Mutations in a nanobody designed against cellulose synthase

The target was a cellulose synthase from Sphingomonadaceae, possibly a single domain of it: MFIERIVEGTPTGLRGWPALVGAMVAEVRSGATEDQARGFFNTVGERLARMAPVDDVEDADVLRDRINALWSTIDFGRVAFRFDDQGIDIHHEGLPHVLGTEDDGLWTSVLGQILEGAYGAWFRSLGSGSHLHTRVIGWTDRGVDLRHGL

The starting nanobody, numbered sequentially along its chain: QVQLVETGGGLVQAGGSLRLSCAASGSTFSSYGMGWFRQAPGKEREFVATISSSGDRTYYADSVKGRFTISRDNGKNMVYLQMHSLKPEDTAIYYCAATRLGASRTRIFYSYWGQGTQVTVSS

Predicted structure:
């Protein structure tokens, strides 16, 4: 029984989900301006952040652990933070490789926009000022670096 | 750089009131969000209240809502914590703190801290 075998014997991780997600991303990008797509994927990130609320968190280790629990649930890697007096460095590793390698420019852009939305929403819920923004600052072999600040 | 000095601590009977003050000196005070934290003996420093740089947003720990009020006077470079209906469990060293990131309950947003002032509530 194919469906029962898939459910019972499916490896960890979502077997067909990368292809489905990739098709959805491609359709959104084909039918939208760059600004519309950015807004859409920022809002996807904000929705993800609402699944793991942090507005009651008082400690950096608890913040990291709660966010990483969400990322673990969806196989989106993990984050480490570095706080300084002007902003927050965000080191996100272990993003889904399959989606990123099929079209490096498209997937890289979409992942960045989703993460900017998620981290922006979390820090805003913690009280970050409206003049601060979350931006991708660079991609690494292991993931992406972002900065929350001016 | 900003330097912070708390005053107004002391001994007070349960049910009483006390007003803490925090004087800021140095860099532009009006650009900082401000917070009050407290630390009881043997415990970690915990969030009490925070106020945005403009004063238009405030947040409180659940344990102090309705009893404590944070305010600021940007003209005098002062932050205040008005405490009413004090309880023995409010006994702690109270610290004023400043952040450029925005008013937050997480202590990690705050880069500048005062030396603290003792509040003791007797039953």

All structures and binding effects here were predicted from computer models, and none was measured.

Trial 1. With I108Y in the binder's CDR3, predicted binding was better than that of the starting design. The isoleucine had rested against the target's A60 and F83, and the tyrosine kept the same partners. A broad aromatic ring may cover that nonpolar patch more fully, though the contacts alone did not explain the gain. This variant became the template.

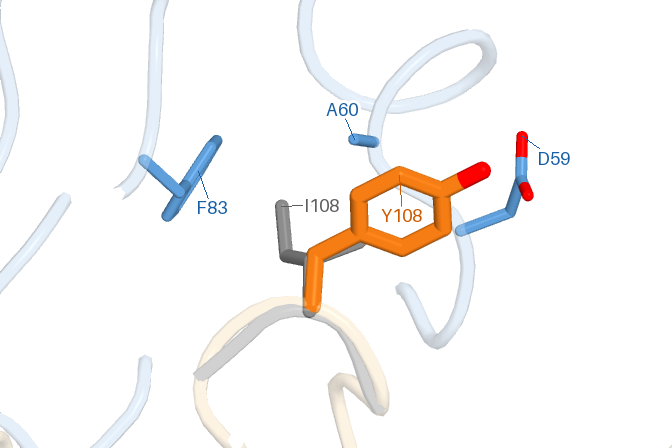
I108Y beside target D59, A60 and F83, with the old side chain in gray, the new one in orange and the target's residues in blue. Throughout, dashed lines are the polar contacts of just the one model drawn; the description keeps to bonds found in a majority of the models.

Trial 2. For R100S, also in CDR3, the predicted direction of binding was downward. The arginine had only grazed target D85, Q86 and H131, whereas the serine made a hydrogen bond to the backbone of D85. That bond evidently did not make up for the loss of a long, positively charged side chain, which may have suited the acidic D85 nearby. The template kept R100.

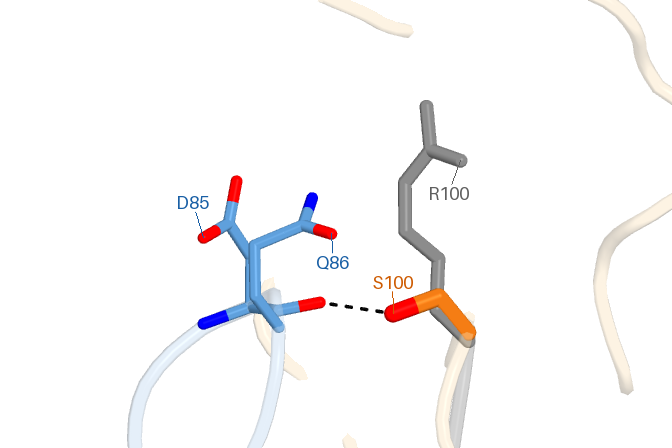
R100S with target D85 and Q86.

Trial 3. Given Y108F and F109L together, modelled binding dropped. F108 added target E58, D59 and L63 to the existing contacts with A60 and F83, but L109 held only F83, giving up I88, L126 and S128. Elsewhere, the binder's R107 gained a salt bridge and other contacts with target E58, while its F47 lost E58 and its L101 lost Q86 and the backbone bond to G129. The loop seemed to lean toward the acidic stretch at the expense of the other side of the site. Neither mutation could be blamed from this trial alone, and both were discarded.

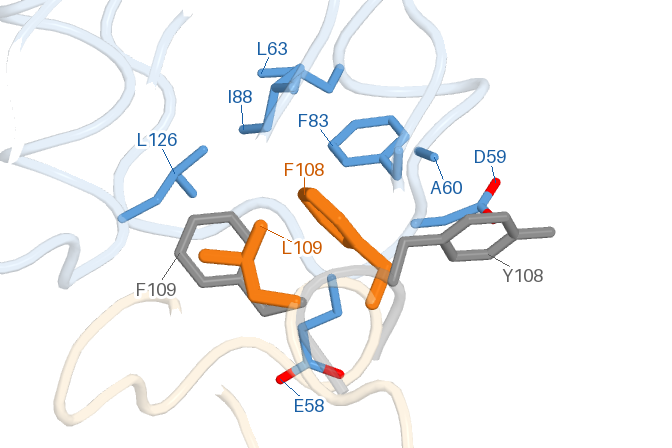
Y108F and F109L with target E58, D59, A60, L63, F83, I88 and L126.

Trial 4. After G102T, computed binding was worse than that of the template. The glycine had lightly brushed target G127 and G129. With threonine the binder took up a different pose, in which this residue lay against target E58 and hydrogen-bonded to its backbone. A branched side chain probably could not be accommodated where the two backbones had run close together, so the new contacts are better read as a sign of displacement. G102 stayed.

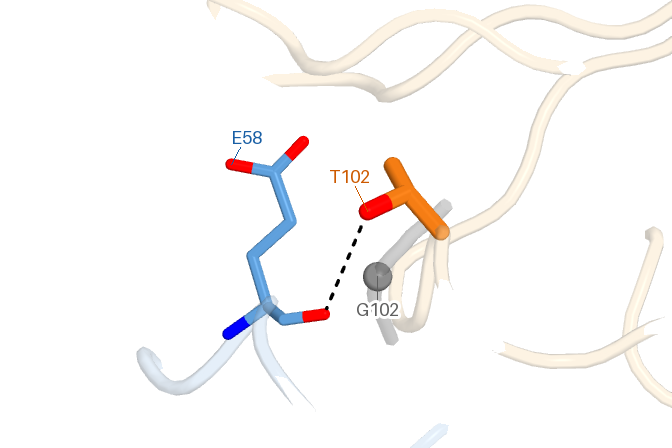
G102T with target E58, the old binder laid onto the new pose.

Trial 5. For F109L on its own, the predicted trend was steeply downward. The phenylalanine had sat among target F83, I88, L126 and S128, and with leucine the binder could not be placed reliably. Leucine is hydrophobic too, so this largely nonpolar pocket seemed to need the reach and flat shape of a ring. The milder loss in trial 3 hinted that Y108F had partly cushioned the same mutation. The template was unchanged.

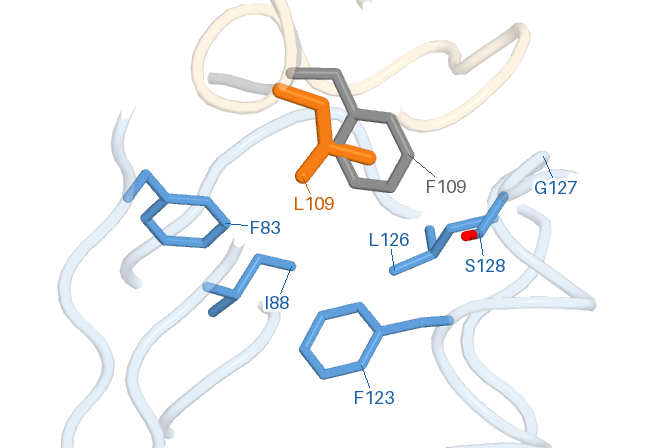
F109L with target F83, I88, F123, L126, G127 and S128.

Trial 6. Given L101M, expected binding fell sharply. The leucine had nestled against target Q86, G87, I88 and L132, with its backbone bonded to that of G129. Methionine preserved that bond and the contacts with G87 and I88, but lost Q86 and L132. Branched leucine probably filled this spot in a way that a slimmer, more flexible chain could not, and it was retained.

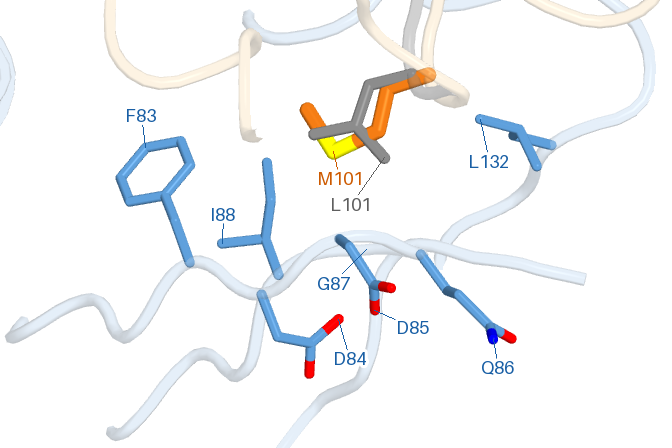
L101M with target Q86, G87, I88 and L132 among the surrounding residues.

Trial 7. With F109Y, predicted binding was better than that of the template. The ring kept its contacts with target F83, I88, L126 and S128, and the tyrosine added hydrogen bonds to S128 and to the backbone of F123. Burying a hydroxyl is costly unless it finds partners, and this pocket appeared to supply them without disturbing the ring. Y109 joined Y108 in the template.

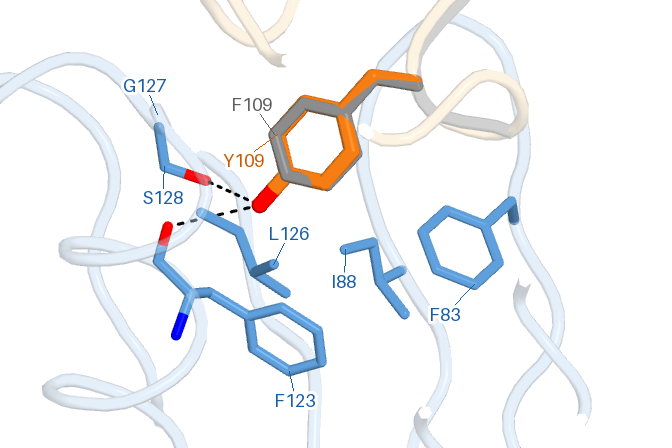
F109Y with target F83, I88, F123, L126, G127 and S128.

Trial 8. For R100F, modelled binding went far down. In the current template the arginine lay against target D85, and with phenylalanine no dependable pose emerged. A rigid nonpolar ring offers little to a carboxylate. Since serine had also fared worse, arginine's combination of length, flexibility and charge seemed to matter, even without a salt bridge in the model. The mutation was dropped.

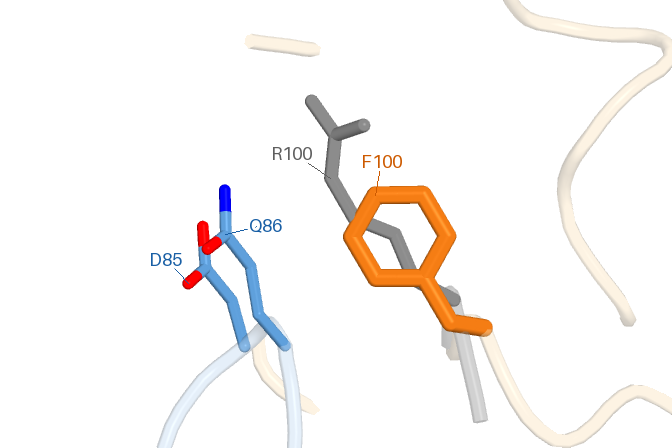
R100F with target D85 and Q86, the variant laid onto the earlier design's pose.

Trial 9. Given R107Y, computed binding dropped heavily. The arginine's only steady contact had been a backbone-to-backbone hydrogen bond with target E58, which tyrosine could in principle also make, yet the variant had no convincing placement. The contacts therefore did not explain the loss. Positive charge near the target's E58 and D59 may have mattered, as R107 had formed a salt bridge with one or the other in earlier models. R107 was kept.

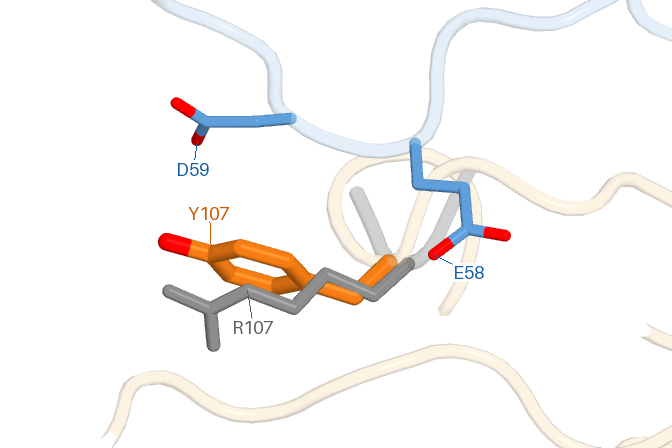
R107Y with target E58 and D59.

Trial 10. After Y109D, predicted binding was far worse than that of the template. The tyrosine had filled the pocket of target F83, I88 and L126 while bonding to S128 and the F123 backbone, and aspartate left the pose uncertain. It was presumably too short to reach those polar partners, and its charge would be expensive to strip of water among nonpolar side chains. The template kept Y109.

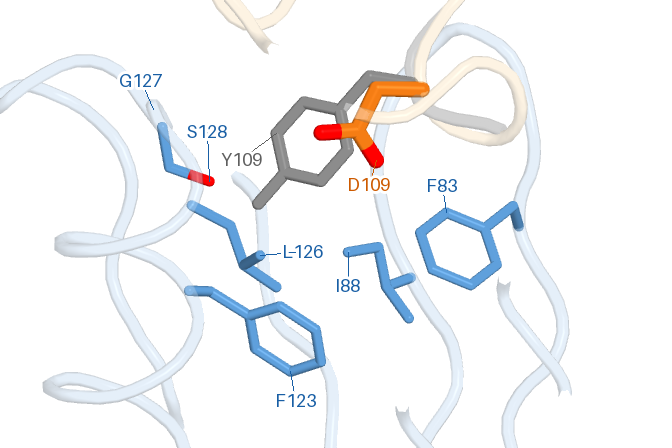
Y109D with target F83, I88, F123, L126 and S128, the variant laid onto the earlier design's pose.

Trial 11. For T106L, the predicted direction was upward. The threonine had touched target E58 and hydrogen-bonded to the backbone of V57. Leucine gave up that bond but lay against E58, D59 and F83, probably extending the nonpolar cover that binder residues 108 and 109 already gave F83. The binder's A103 also gained a backbone bond with target G127, while R107 lost its own with E58. L106 was carried forward.

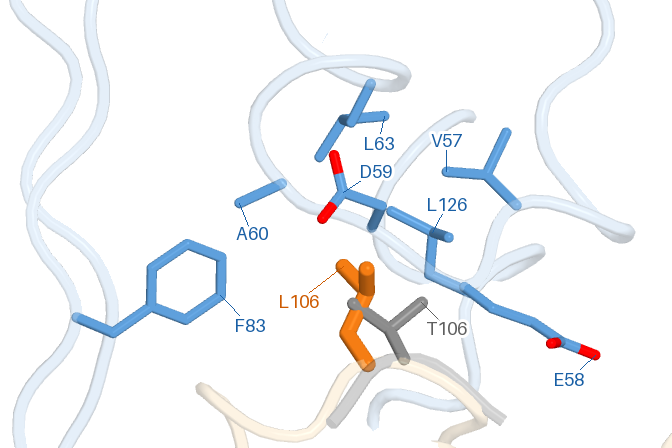
T106L with target V57, E58, D59, A60, L63, F83 and L126.

Trial 12. Given Y109K, expected binding dropped a long way. In place of the tyrosine's snug fit and its hydrogen bonds to target S128 and the F123 backbone, there was no trustworthy pose. Lysine has length, but it lacks a ring and would carry a charge in among target F83, I88 and L126. The pocket appeared to tolerate neither sign of charge, and Y109 remained.

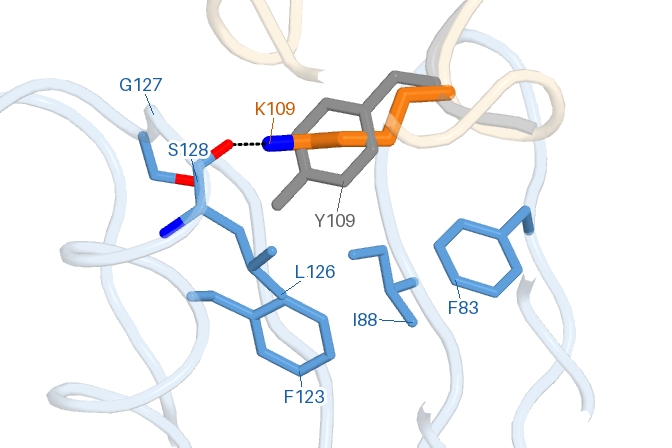
Y109K with target F83, I88, F123, L126, G127 and S128.

Trial 13. With G33A in CDR1 and T99S in CDR3, modelled binding was better than that of the template. Neither position touched the target steadily before or after, but the binder's R100 gained contact with target D85, and its L101 with I88. The effect was presumably indirect, perhaps a small change in how the base of CDR3 was supported. The two mutations could not be credited separately, and both entered the template.

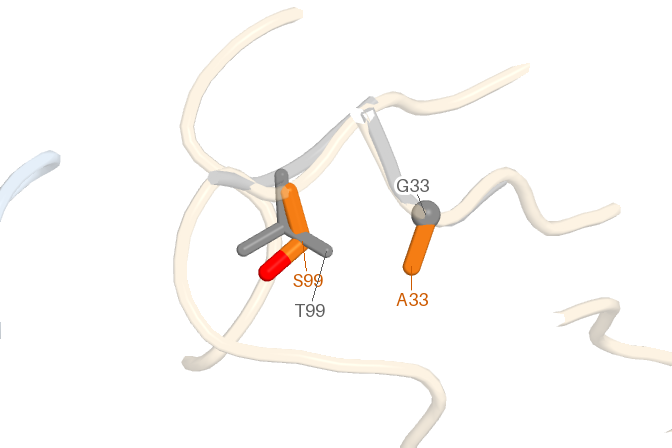
G33A and T99S, with no target residue close enough to be drawn.

Trial 14. For G102N with S104W, the computed trend was sharply downward. The glycine had skimmed target G127, S128 and G129, and the serine had hydrogen-bonded to the backbone of L126. The variant could not be positioned with any certainty. Both mutations added bulk where the loop hugged the target, so crowding was a plausible cause, in keeping with G102T, though either could have been responsible. Neither was kept.

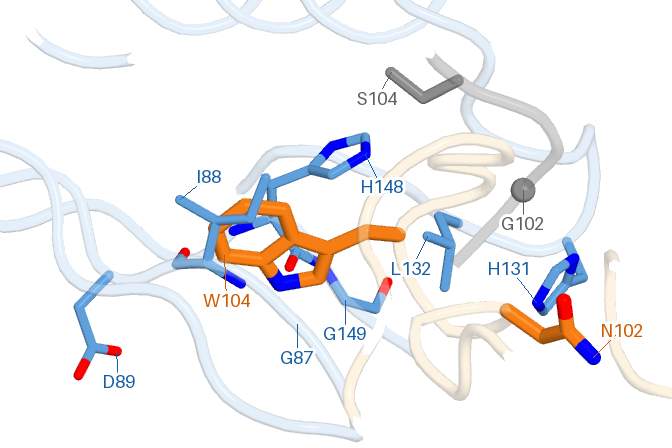
G102N and S104W near target G87, I88, D89, H131, L132, H148 and G149, the variant laid onto the earlier design's pose.

Trial 15. Given Y109V and Y112H, both in CDR3, predicted binding fell steeply. Y109 had occupied its pocket beside target F83, and Y112 had lain against target D85 and hydrogen-bonded to it. With both replaced, no reliable pose was found. The earlier results at 109 made the small valine a likely culprit, but the histidine's share could not be judged. Both tyrosines stayed.

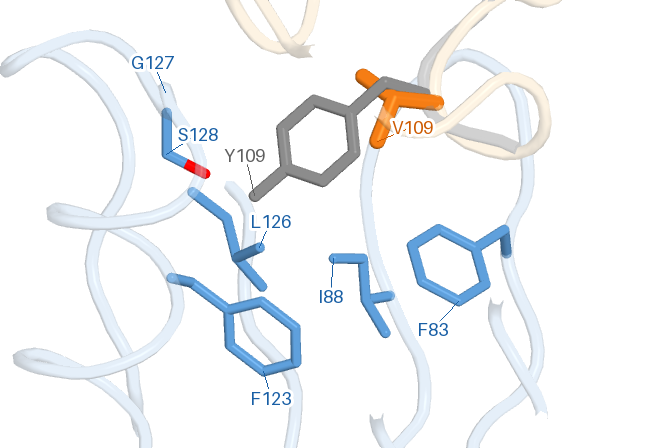
Y109V with target F83, I88, F123, L126 and S128, the variant laid onto the earlier design's pose.

Trial 16. After L106N, expected binding was worse than that of the template. The leucine had been touching target E58, D59, A60 and F83. Asparagine kept E58 and D59 and bonded to the backbones of V57 and D59, but lost A60 and F83. The binder's Y108 picked up target D59, while R100 lost its backbone bond to H131. As with threonine, hydrogen bonds here seemed to be worth less than nonpolar contact with F83, and L106 was retained.

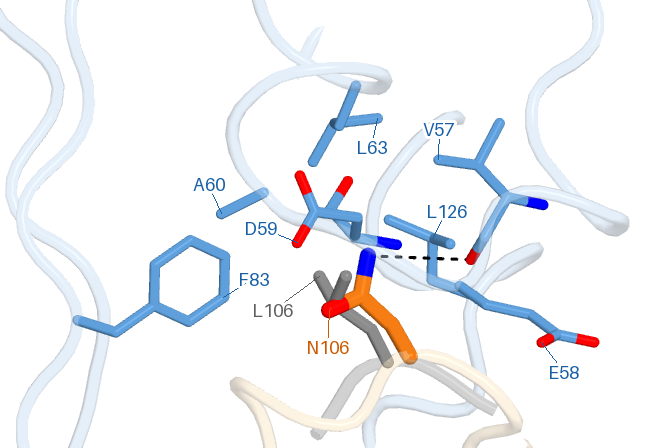
L106N with target V57, E58, D59, A60, L63, F83 and L126.

The best design overall was the template from trial 13, carrying G33A, T99S, T106L, I108Y and F109Y. Its interface was modelled with confidence, and it was predicted to bind far better than the starting design.

Its sequence was: QVQLVETGGGLVQAGGSLRLSCAASGSTFSSYAMGWFRQAPGKEREFVATISSSGDRTYYADSVKGRFTISRDNGKNMVYLQMHSLKPEDTAIYYCAASRLGASRLRYYYSYWGQGTQVTVSS

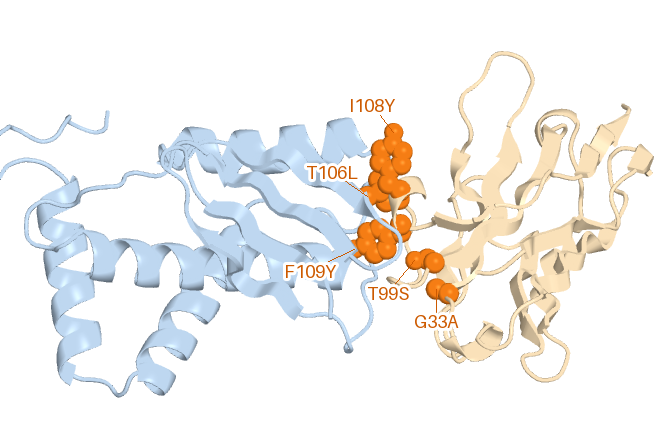
The whole final complex, with the target in pale blue, the binder in pale orange and the side chains that differ from the start as orange spheres.

The predictions favored a binder whose CDR3 covered the nonpolar surface around target F83. Position 109 needed an aromatic ring in the pocket of F83, I88 and L126, preferably tyrosine, which also bonded to S128 and the F123 backbone. Tyrosine at 108 and leucine at 106 covered target A60 and F83, and leucine at 101 fitted against Q86, G87, I88 and L132.

Around that core, the models favored arginine at 100 and 107, near the target's acidic loops, and glycine at 102, where the binder ran close along target residues 127 to 129. Binder A103 and S104 bonded to the target backbone, R105 formed a salt bridge with E58, and S111 and Y112 held D85, though none of these was tested alone. Alanine at 33 and serine at 99 helped as a pair. The framework's E44 remained near the like charge of target D59, an untested possible weakness.

The changes to avoid, on these predictions, were aliphatic or charged residues at 109, methionine at 101, replacement of the arginines at 100 and 107, added bulk at 102, and polar residues at 106 that traded contact with target F83 for hydrogen bonds.